User: The target is a DUF3617 domain-containing protein from Erythrobacteraceae.

Target sequence: MRAVAIGSFAAAATLWLSAPVVAQGNGLAMLGTLAKGEWTIKERGGVPDRKICVKSGAELIQLQHRGNGCNQFVVEDGAARVTVQYTCQGNGYGRTSIRRETGTLVQLESQGIHDGMPFQLVAEARRTGNC

Starting minibinder sequence: NFERITDNKLYLKILGYDIIVDFEGNIVFFVLLDKKSNPVLQKRVIREEEISDEELEELTEEFLELAEEKIDELQAQQ

Backbone model:
């Protein structure tokens, strides 16, 4: 008999109350701590730099799937790191991890399928200006 | 049958459909993409510890069975 493993939540007695995460409104509070403005995305592998405007921080999740709305599922939601999986009708899927170094600098890793082709993106994103 | 296309991604094509196993540590994500790259089946498994190669293989076989059933269903609609 395969156990339905629901009881894995042995309660660690947690004295720690999470900080309020209401600044972002969608559960990825770390992204809300990123400075607003124009960010430069420096990808590994000889790809020209990209510039995007960051407002909520969520703009960094789907860099490879620009222009399309996708369904997202949050896998990791920490103060230093978030990981989001997303699927896009007609355009495959992605999985993106964003690690905060400062409020103006993050490291991005993303992989998935776009236009029927596998992709892997490793990038540094830094706020470099105003929009 | 599955090809490893990155350290963390396995891939199989059946009748024009893409079956992907995207795994890292304690997490595995399965997705079936149809011929137009629509996600038509997906499954996510999250464990407390790293998923062993043996368990990953077992989960992959389970998803493949579901994916083949889904493909048969979609092919019958055409």
């Amino acid at each position: 008999m395969r156990a339905v493993a629901i009881g894995s939540f042995a309660a660690a007695a947690t004295l720690w109350l999470s900080a309020p995460v209401v600044a972002q409104g969608n559960g990825l509070a770390m992204l809300g701590t990123l400075a607003k403005g124009e960010w430069t995305i420096k990808e590994r592998g000889g790809v020209p730099d990209r510039k995007i405007c960051v407002k909520s921080g969520a703009e960094l999740i789907q860099l490879q799937h620009r222009g399309n709305g996708c369904n997202q599922f949050v896998v990791e939601d920490g103060a230093a790191r978030v990981t989001v999986q997303y699927t896009c009708q007609g355009n495959g899927y992605g999985r993106t991890s964003i690690r905060r170094e400062t409020g103006t600098l993050v490291q991005l890793e993303s992989q998935g399928i776009h236009d029927g082709m596998p992709f892997q993106l490793v990038a540094e994103a830094r706020r470099t200006g105003n929009c | 049958n599955f090809e490893r296309i990155t350290d963390n991604k396995l891939y199989l094509k059946i009748l024009g459909y893409d079956i992907i196993v995207d795994f890292e540590g304690n997490i595995v994500f399965f997705v079936l993409l149809d011929k137009k790259s629509n996600p038509v089946l997906q499954k996510r498994v999250i464990r407390e510890e790293e998923i062993s190669d043996e368990e990953l293989e077992e989960l992959t076989e389970e998803f493949l069975e579901l994916a083949e059933e889904k493909i048969d269903e979609l092919q019958a609609q055409q």

Model: Nothing here is measured; all structures and outcomes are computed predictions.

User: Is the binder's S37G variant predicted to bind the target more strongly?

Model: No, it is predicted to bind more weakly. In a binder loop, Ser37 makes backbone hydrogen bonds with target Asn91 and Gly92, and its hydroxyl also bonds to the Gly92 backbone. Glycine keeps only the backbone link to Gly92 and probably loosens the loop. The starting design remains the template, the best so far, on which each variant is built.

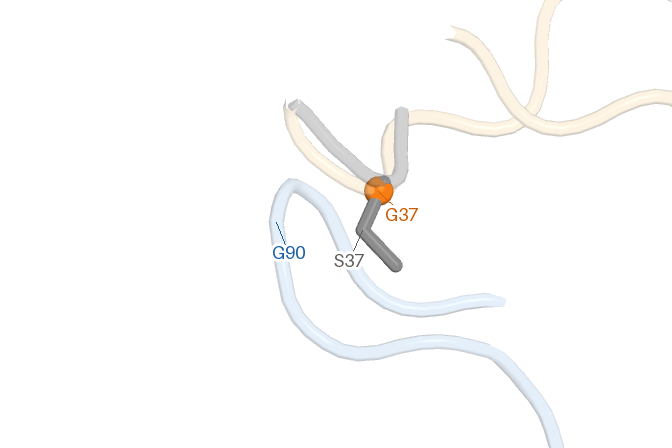
S37G near target Gly90, with the old residue in gray, the new one in orange and the target in blue. Each close-up shows one of several predicted models, with close polar atoms joined by dashes; only those that persist from model to model count as bonds in the text.

User: Is the binder worse than the template after L33V?

Model: Yes, it is expected to bind far worse. Leu33, on the binder's fourth strand, rests against target Gly92 and Ile113. With valine, no reliable binding arrangement emerges, perhaps because the shorter side chain cannot reach that patch.

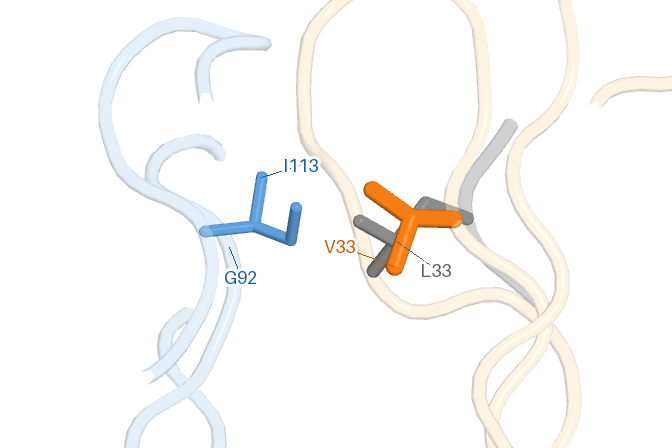
L33V beside target Gly92 and Ile113.

User: True or false: F29V would outperform the template in binding.

Model: False, it is predicted to underperform by a wide margin. Phe29, on the same binder strand, lies against target Gln85, Thr87 and Tyr93. The valine variant cannot be placed on the target with confidence, suggesting that this surface needs the broad cover of the ring.

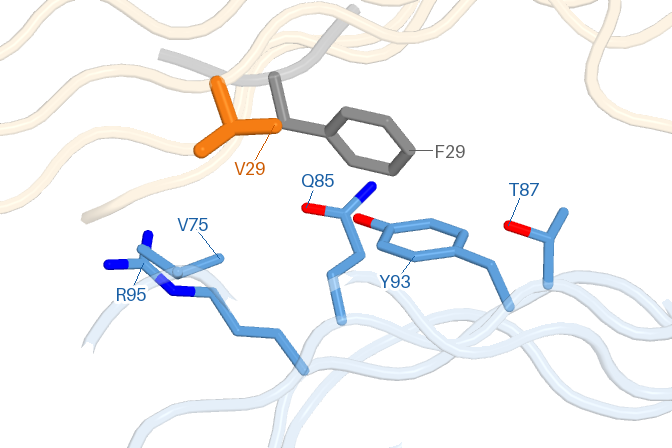
F29V with target Gln85, Thr87 and Tyr93.

User: Good or bad for binding: D22W?

Model: Very bad, by prediction. Asp22, on the binder's third strand, hydrogen-bonds to target Tyr93 and Gln111, forms a salt bridge with Arg95 and sits snugly against Tyr93 and Arg95. Tryptophan leaves the complex uncertain; it is probably too bulky for this polar site and unable to replace those bonds.

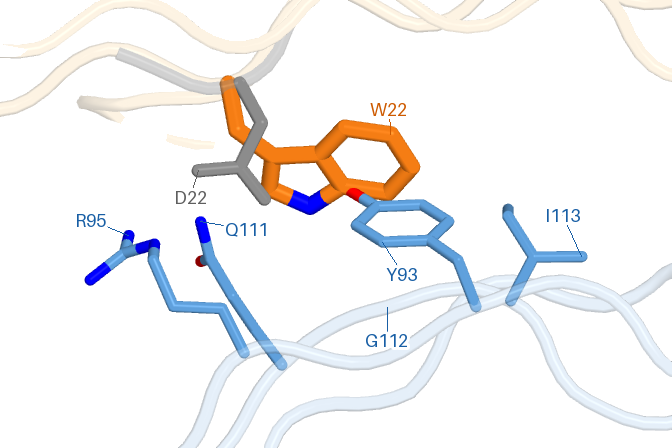
D22W among target Tyr93, Arg95 and Gln111.

User: Is V31I predicted to bind more strongly?

Model: Yes, it is predicted to bind more strongly, and it becomes the template. Binder position 31, on the fourth strand, touches target Tyr93 with either residue. The extra methyl group may fill the space better, though the contacts alone do not explain the gain.

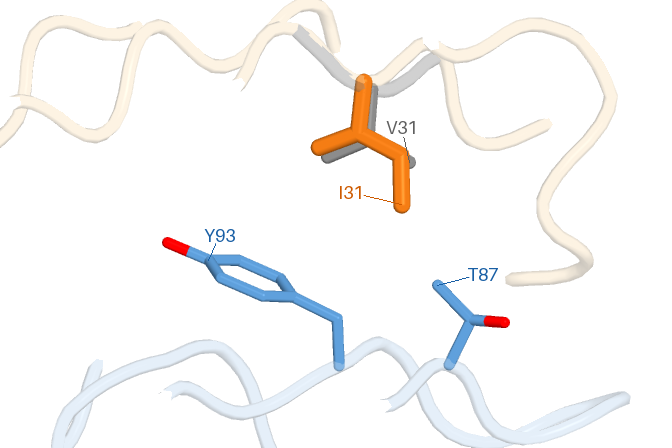
V31I beside target Thr87 and Tyr93.

User: Is the binder worse after F29S + L33K?

Model: Yes, predicted binding is far worse, with no dependable pose. Binder Phe29 covers target Gln85 and Tyr93 in the template, while binder Leu33 meets target Gly92 and Ile113. A small polar residue and a charged one probably dismantle this hydrophobic face, but their shares of the loss cannot be separated.

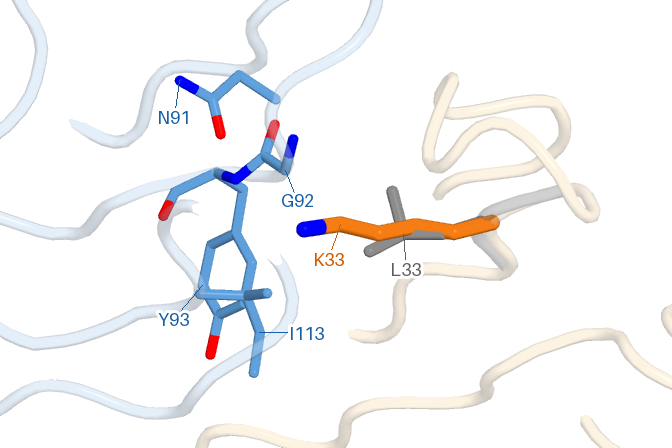
L33K with target Asn91, Gly92, Tyr93 and Ile113.

User: True or false: K9F would outperform the template.

Model: True, the predicted gain is large, and this is the new template. Lys9, on the binder's second strand, hydrogen-bonds to the backbone of target Gly112. Phenylalanine instead lies across target Gln111, Gly112 and Ile113, where the glycine plausibly leaves room for a flat ring.

Binder Thr6 also gains contacts with target Gln111 and Gln120, and binder Tyr11 with target Ile113. Some contacts disappear, including binder Ile27 against target Val75 and the bond from the binder's Ser37 hydroxyl to target Gly92.

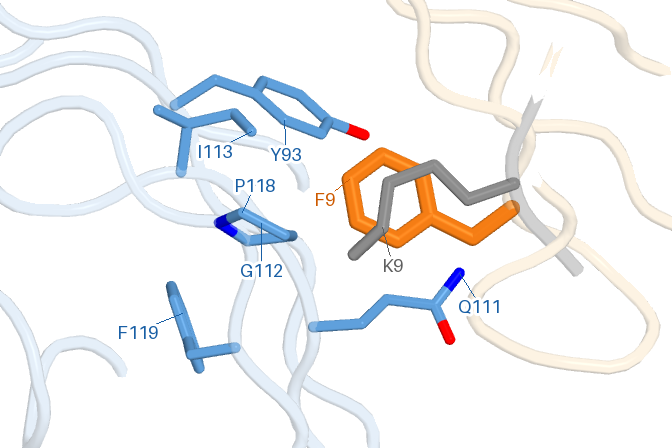
K9F with target Gln111, Gly112, Ile113 and their neighbors.

User: Good or bad for binding: N8S?

Model: Neither, as predicted here, so the template stays. Asn8, in a binder loop, only grazes target Arg95 and Gln111, whereas serine hydrogen-bonds to both. These bonds may do little more than replace bonds to water.

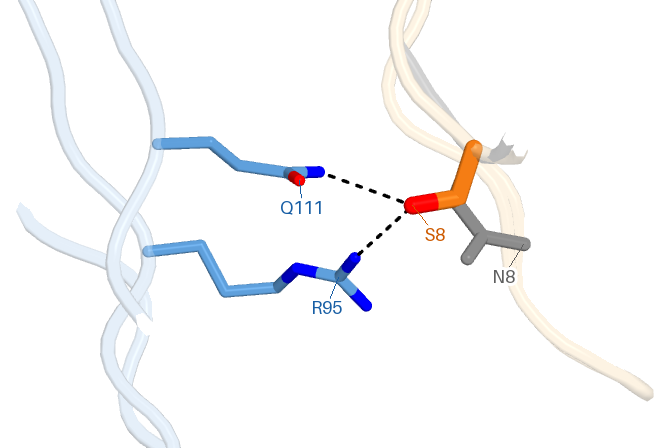
N8S beside target Arg95 and Gln111.

User: Is Q42D predicted to bind more strongly?

Model: No, its predicted binding is comparable, and it is not kept. Gln42, on the binder's fifth strand, just brushes target Thr87, and the shorter aspartate makes no lasting contact. There seems little to lose here.

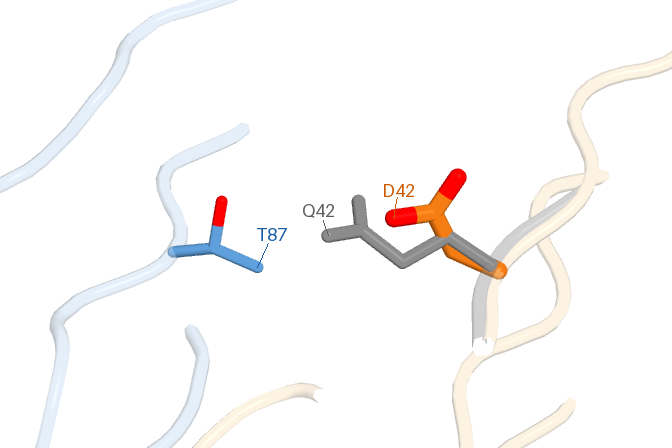
Q42D near target Thr87.

User: Does E24Y make the binder worse than the template?

Model: No, it is expected to bind about the same. Glu24, on the binder's third strand, forms salt bridges with target Arg81 and Arg95. Tyrosine instead leans on target Val75, Glu76, Thr83 and Arg95 and hydrogen-bonds to Glu76. The new contacts apparently offset the lost charge pairing, and the template keeps glutamate.

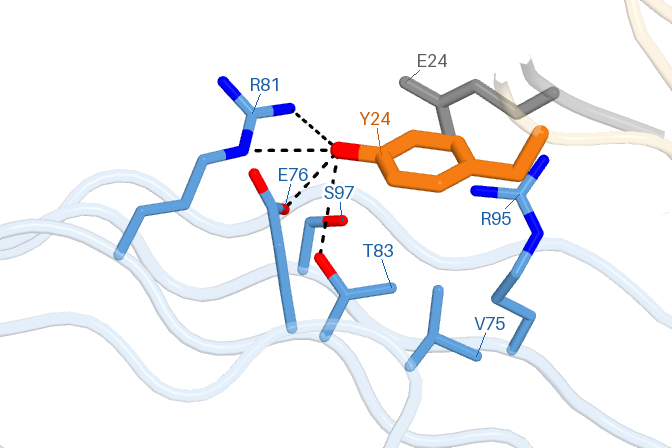
E24Y among target Val75, Glu76, Arg81, Thr83 and Arg95.

User: True or false: D22L would outperform the template.

Model: False, it is predicted to fall far short. Leucine loses binder Asp22's hydrogen bonds and salt bridge, touching only target Gln111. The binder shifts, and its Phe9 leaves target Gly112 and Ile113 for Pro118. The polar bonds at binder position 22 may help hold the whole interface in register.

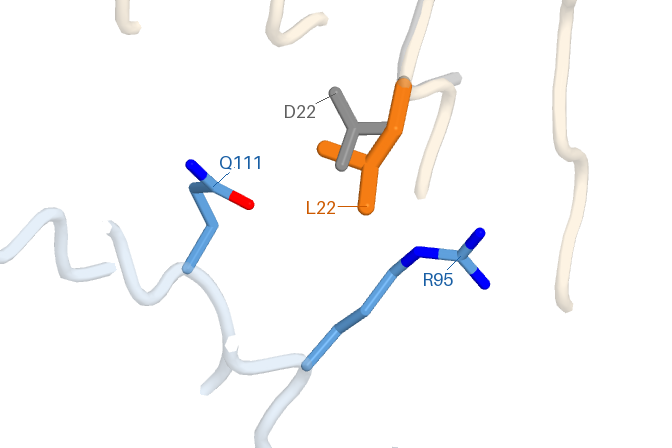
D22L beside target Arg95 and Gln111.

User: Good or bad for binding: Q42E?

Model: Neither good nor bad in the prediction, and the template is unchanged. Glutamate, like glutamine, hardly reaches target Thr87. Together with Q42D, this suggests that binder position 42 is peripheral and tolerates a negative charge.

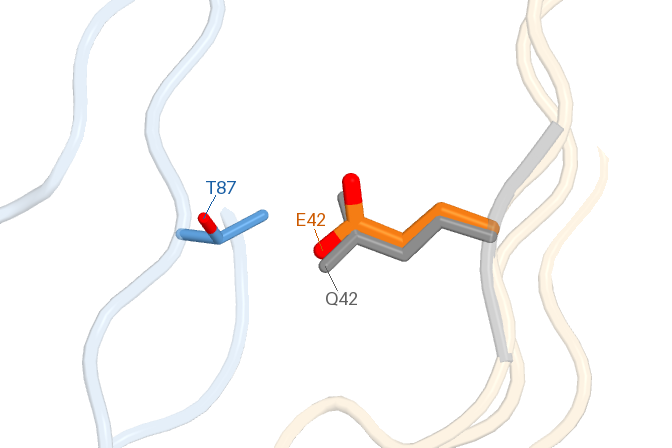
Q42E near target Thr87.

User: Is D22I predicted to bind more strongly?

Model: No, it is predicted to bind far more weakly. Isoleucine still touches target Tyr93 and Arg95 but makes none of aspartate's polar bonds, and binder Phe29 loses its hold on target Thr87 and Tyr93. Merely filling this site appears insufficient.

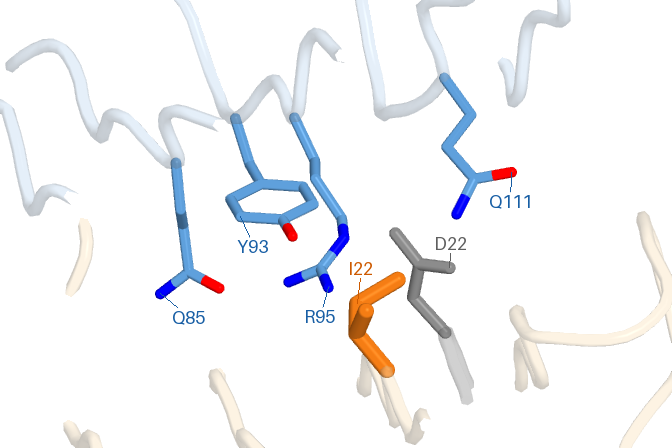
D22I among target Gln85, Tyr93, Arg95 and Gln111.

User: Is the binder worse after F9Y?

Model: No, modelled binding is about the same. The ring stays on target Gln111 and Gly112, trades Ile113 for Pro118 and adds a hydrogen bond to the Gly112 backbone. Binder Leu33 meanwhile loses contact with target Ile113. Either aromatic residue seems to suit the site, and the template retains Phe9.

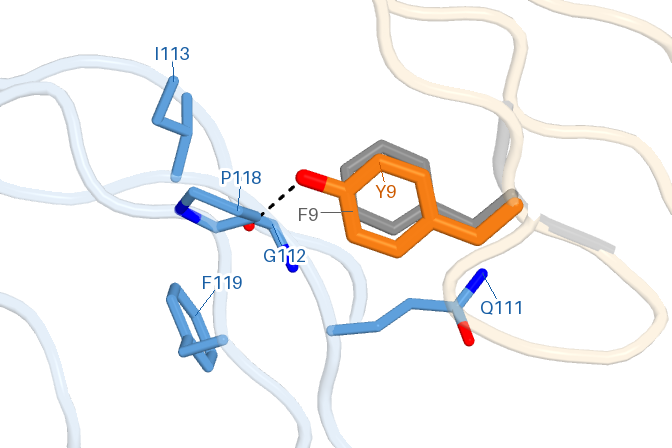
F9Y with target Gln111, Gly112, Ile113 and Pro118.

User: True or false: I20G + P39V would outperform the template.

Model: True, it is predicted to bind better, and both mutations enter the template. On the binder's third strand, Ile20 rests on target Tyr93 and Ile113, while glycine only skims Ile113. Binder Phe9 now reaches target Tyr93, possibly using the vacated space.

In the binder loop, Pro39 touches target Gln89. Valine keeps that contact, adds target Thr87 and makes a backbone hydrogen bond to Gln89, plausibly through the amide hydrogen that proline lacks. Neither mutation appears alone, so neither can take the credit.

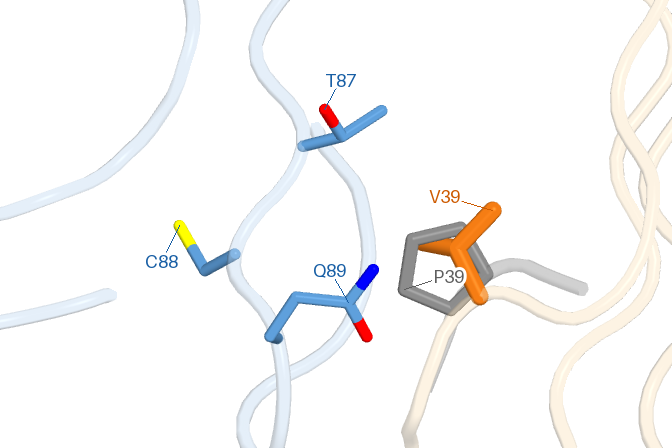
P39V beside target Thr87, Cys88 and Gln89.

User: Good or bad for binding: R44I?

Model: Neither, by prediction, so arginine stays. Arg44, on the binder's fifth strand, lies against target Phe73 and hydrogen-bonds to Gln85. Isoleucine keeps only the Phe73 contact, while binder Phe29 picks up target Phe73 and Val75. The hydrogen bond seems dispensable or compensated.

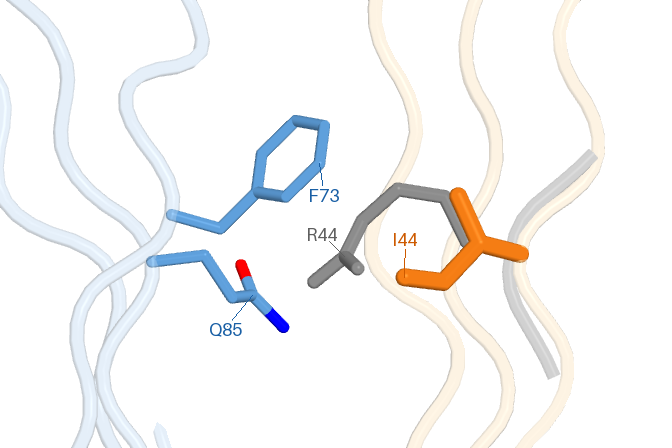
R44I beside target Phe73 and Gln85.

User: Is D22N predicted to bind more strongly?

Model: No, it is predicted to be comparable, and the template keeps Asp22. Asparagine gives up the salt bridge to target Arg95 and the bond to Gln111, yet still touches Tyr93 and Arg95 and hydrogen-bonds to Tyr93. Set against tryptophan, leucine and isoleucine, this suggests that a compact polar group bonding to target Tyr93 matters more than the charge.

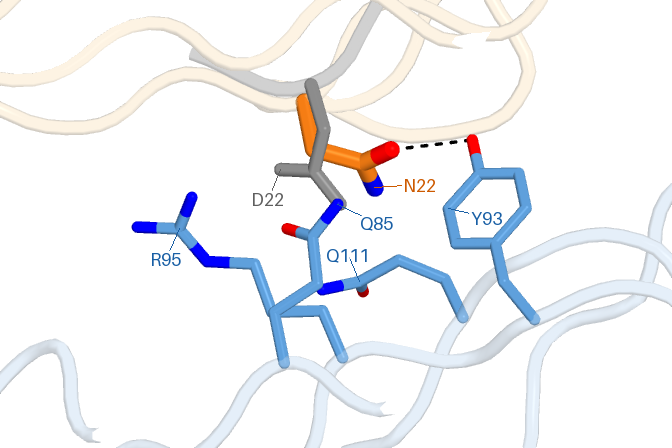
D22N among target Gln85, Tyr93, Arg95 and Gln111.

User: Is the binder worse after I31V + K36Y?

Model: No, it is expected to bind about the same, and the template stands. Binder position 31 meets target Tyr93 either way, and at binder loop position 36 both lysine and tyrosine scarcely reach target Gly90. Binder Val39 stops packing against target Gln89. Given the earlier gain from V31I, tyrosine may offset the reversal, or isoleucine may matter less in this template; the contacts do not settle it.

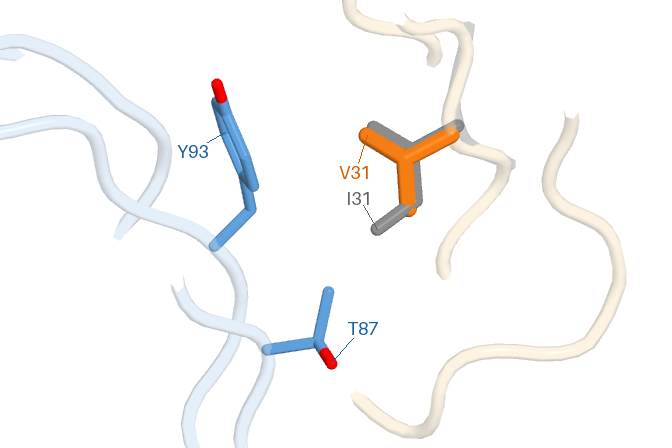
I31V beside target Thr87 and Tyr93.

User: Which design is best overall?

Model: The one carrying K9F + I20G + V31I + P39V, which is predicted to bind far better than the start.

Its sequence: NFERITDNFLYLKILGYDIGVDFEGNIVFFILLDKKSNVVLQKRVIREEEISDEELEELTEEFLELAEEKIDELQAQQ

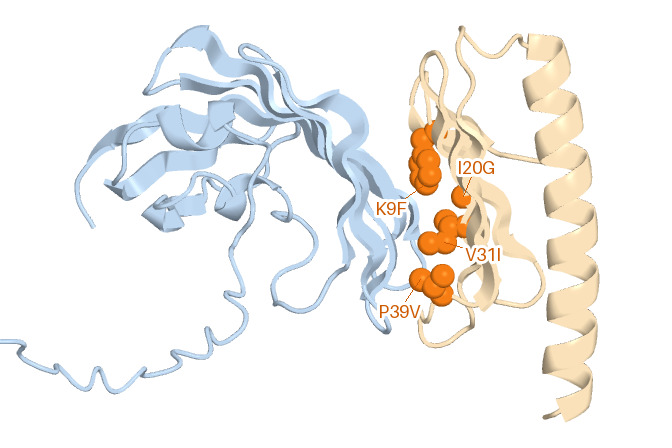
The whole final complex, with the target in pale blue, the binder in pale orange and side chains that differ from the start as orange spheres.

User: What does this target want from a binder?

Model: The predictions favor hydrophobic cover around target Tyr93, Gly112 and Ile113. On the binder, that means an aromatic ring at 9, phenylalanine at 29, leucine at 33 and, less firmly, isoleucine at 31. Beside these, binder position 22 needs a compact hydrogen-bonding residue, aspartate or asparagine. They also favor binder Ser37 in the loop that bonds to the target's backbone, and binder Gly20 and Val39 as a pair.

Binder positions 8, 24, 42 and 44 tolerate the substitutions tried, without predicted gain. The changes to avoid are hydrophobic or bulky residues at 22, smaller side chains at 29 or 33, polar replacements of those two together, and glycine at 37.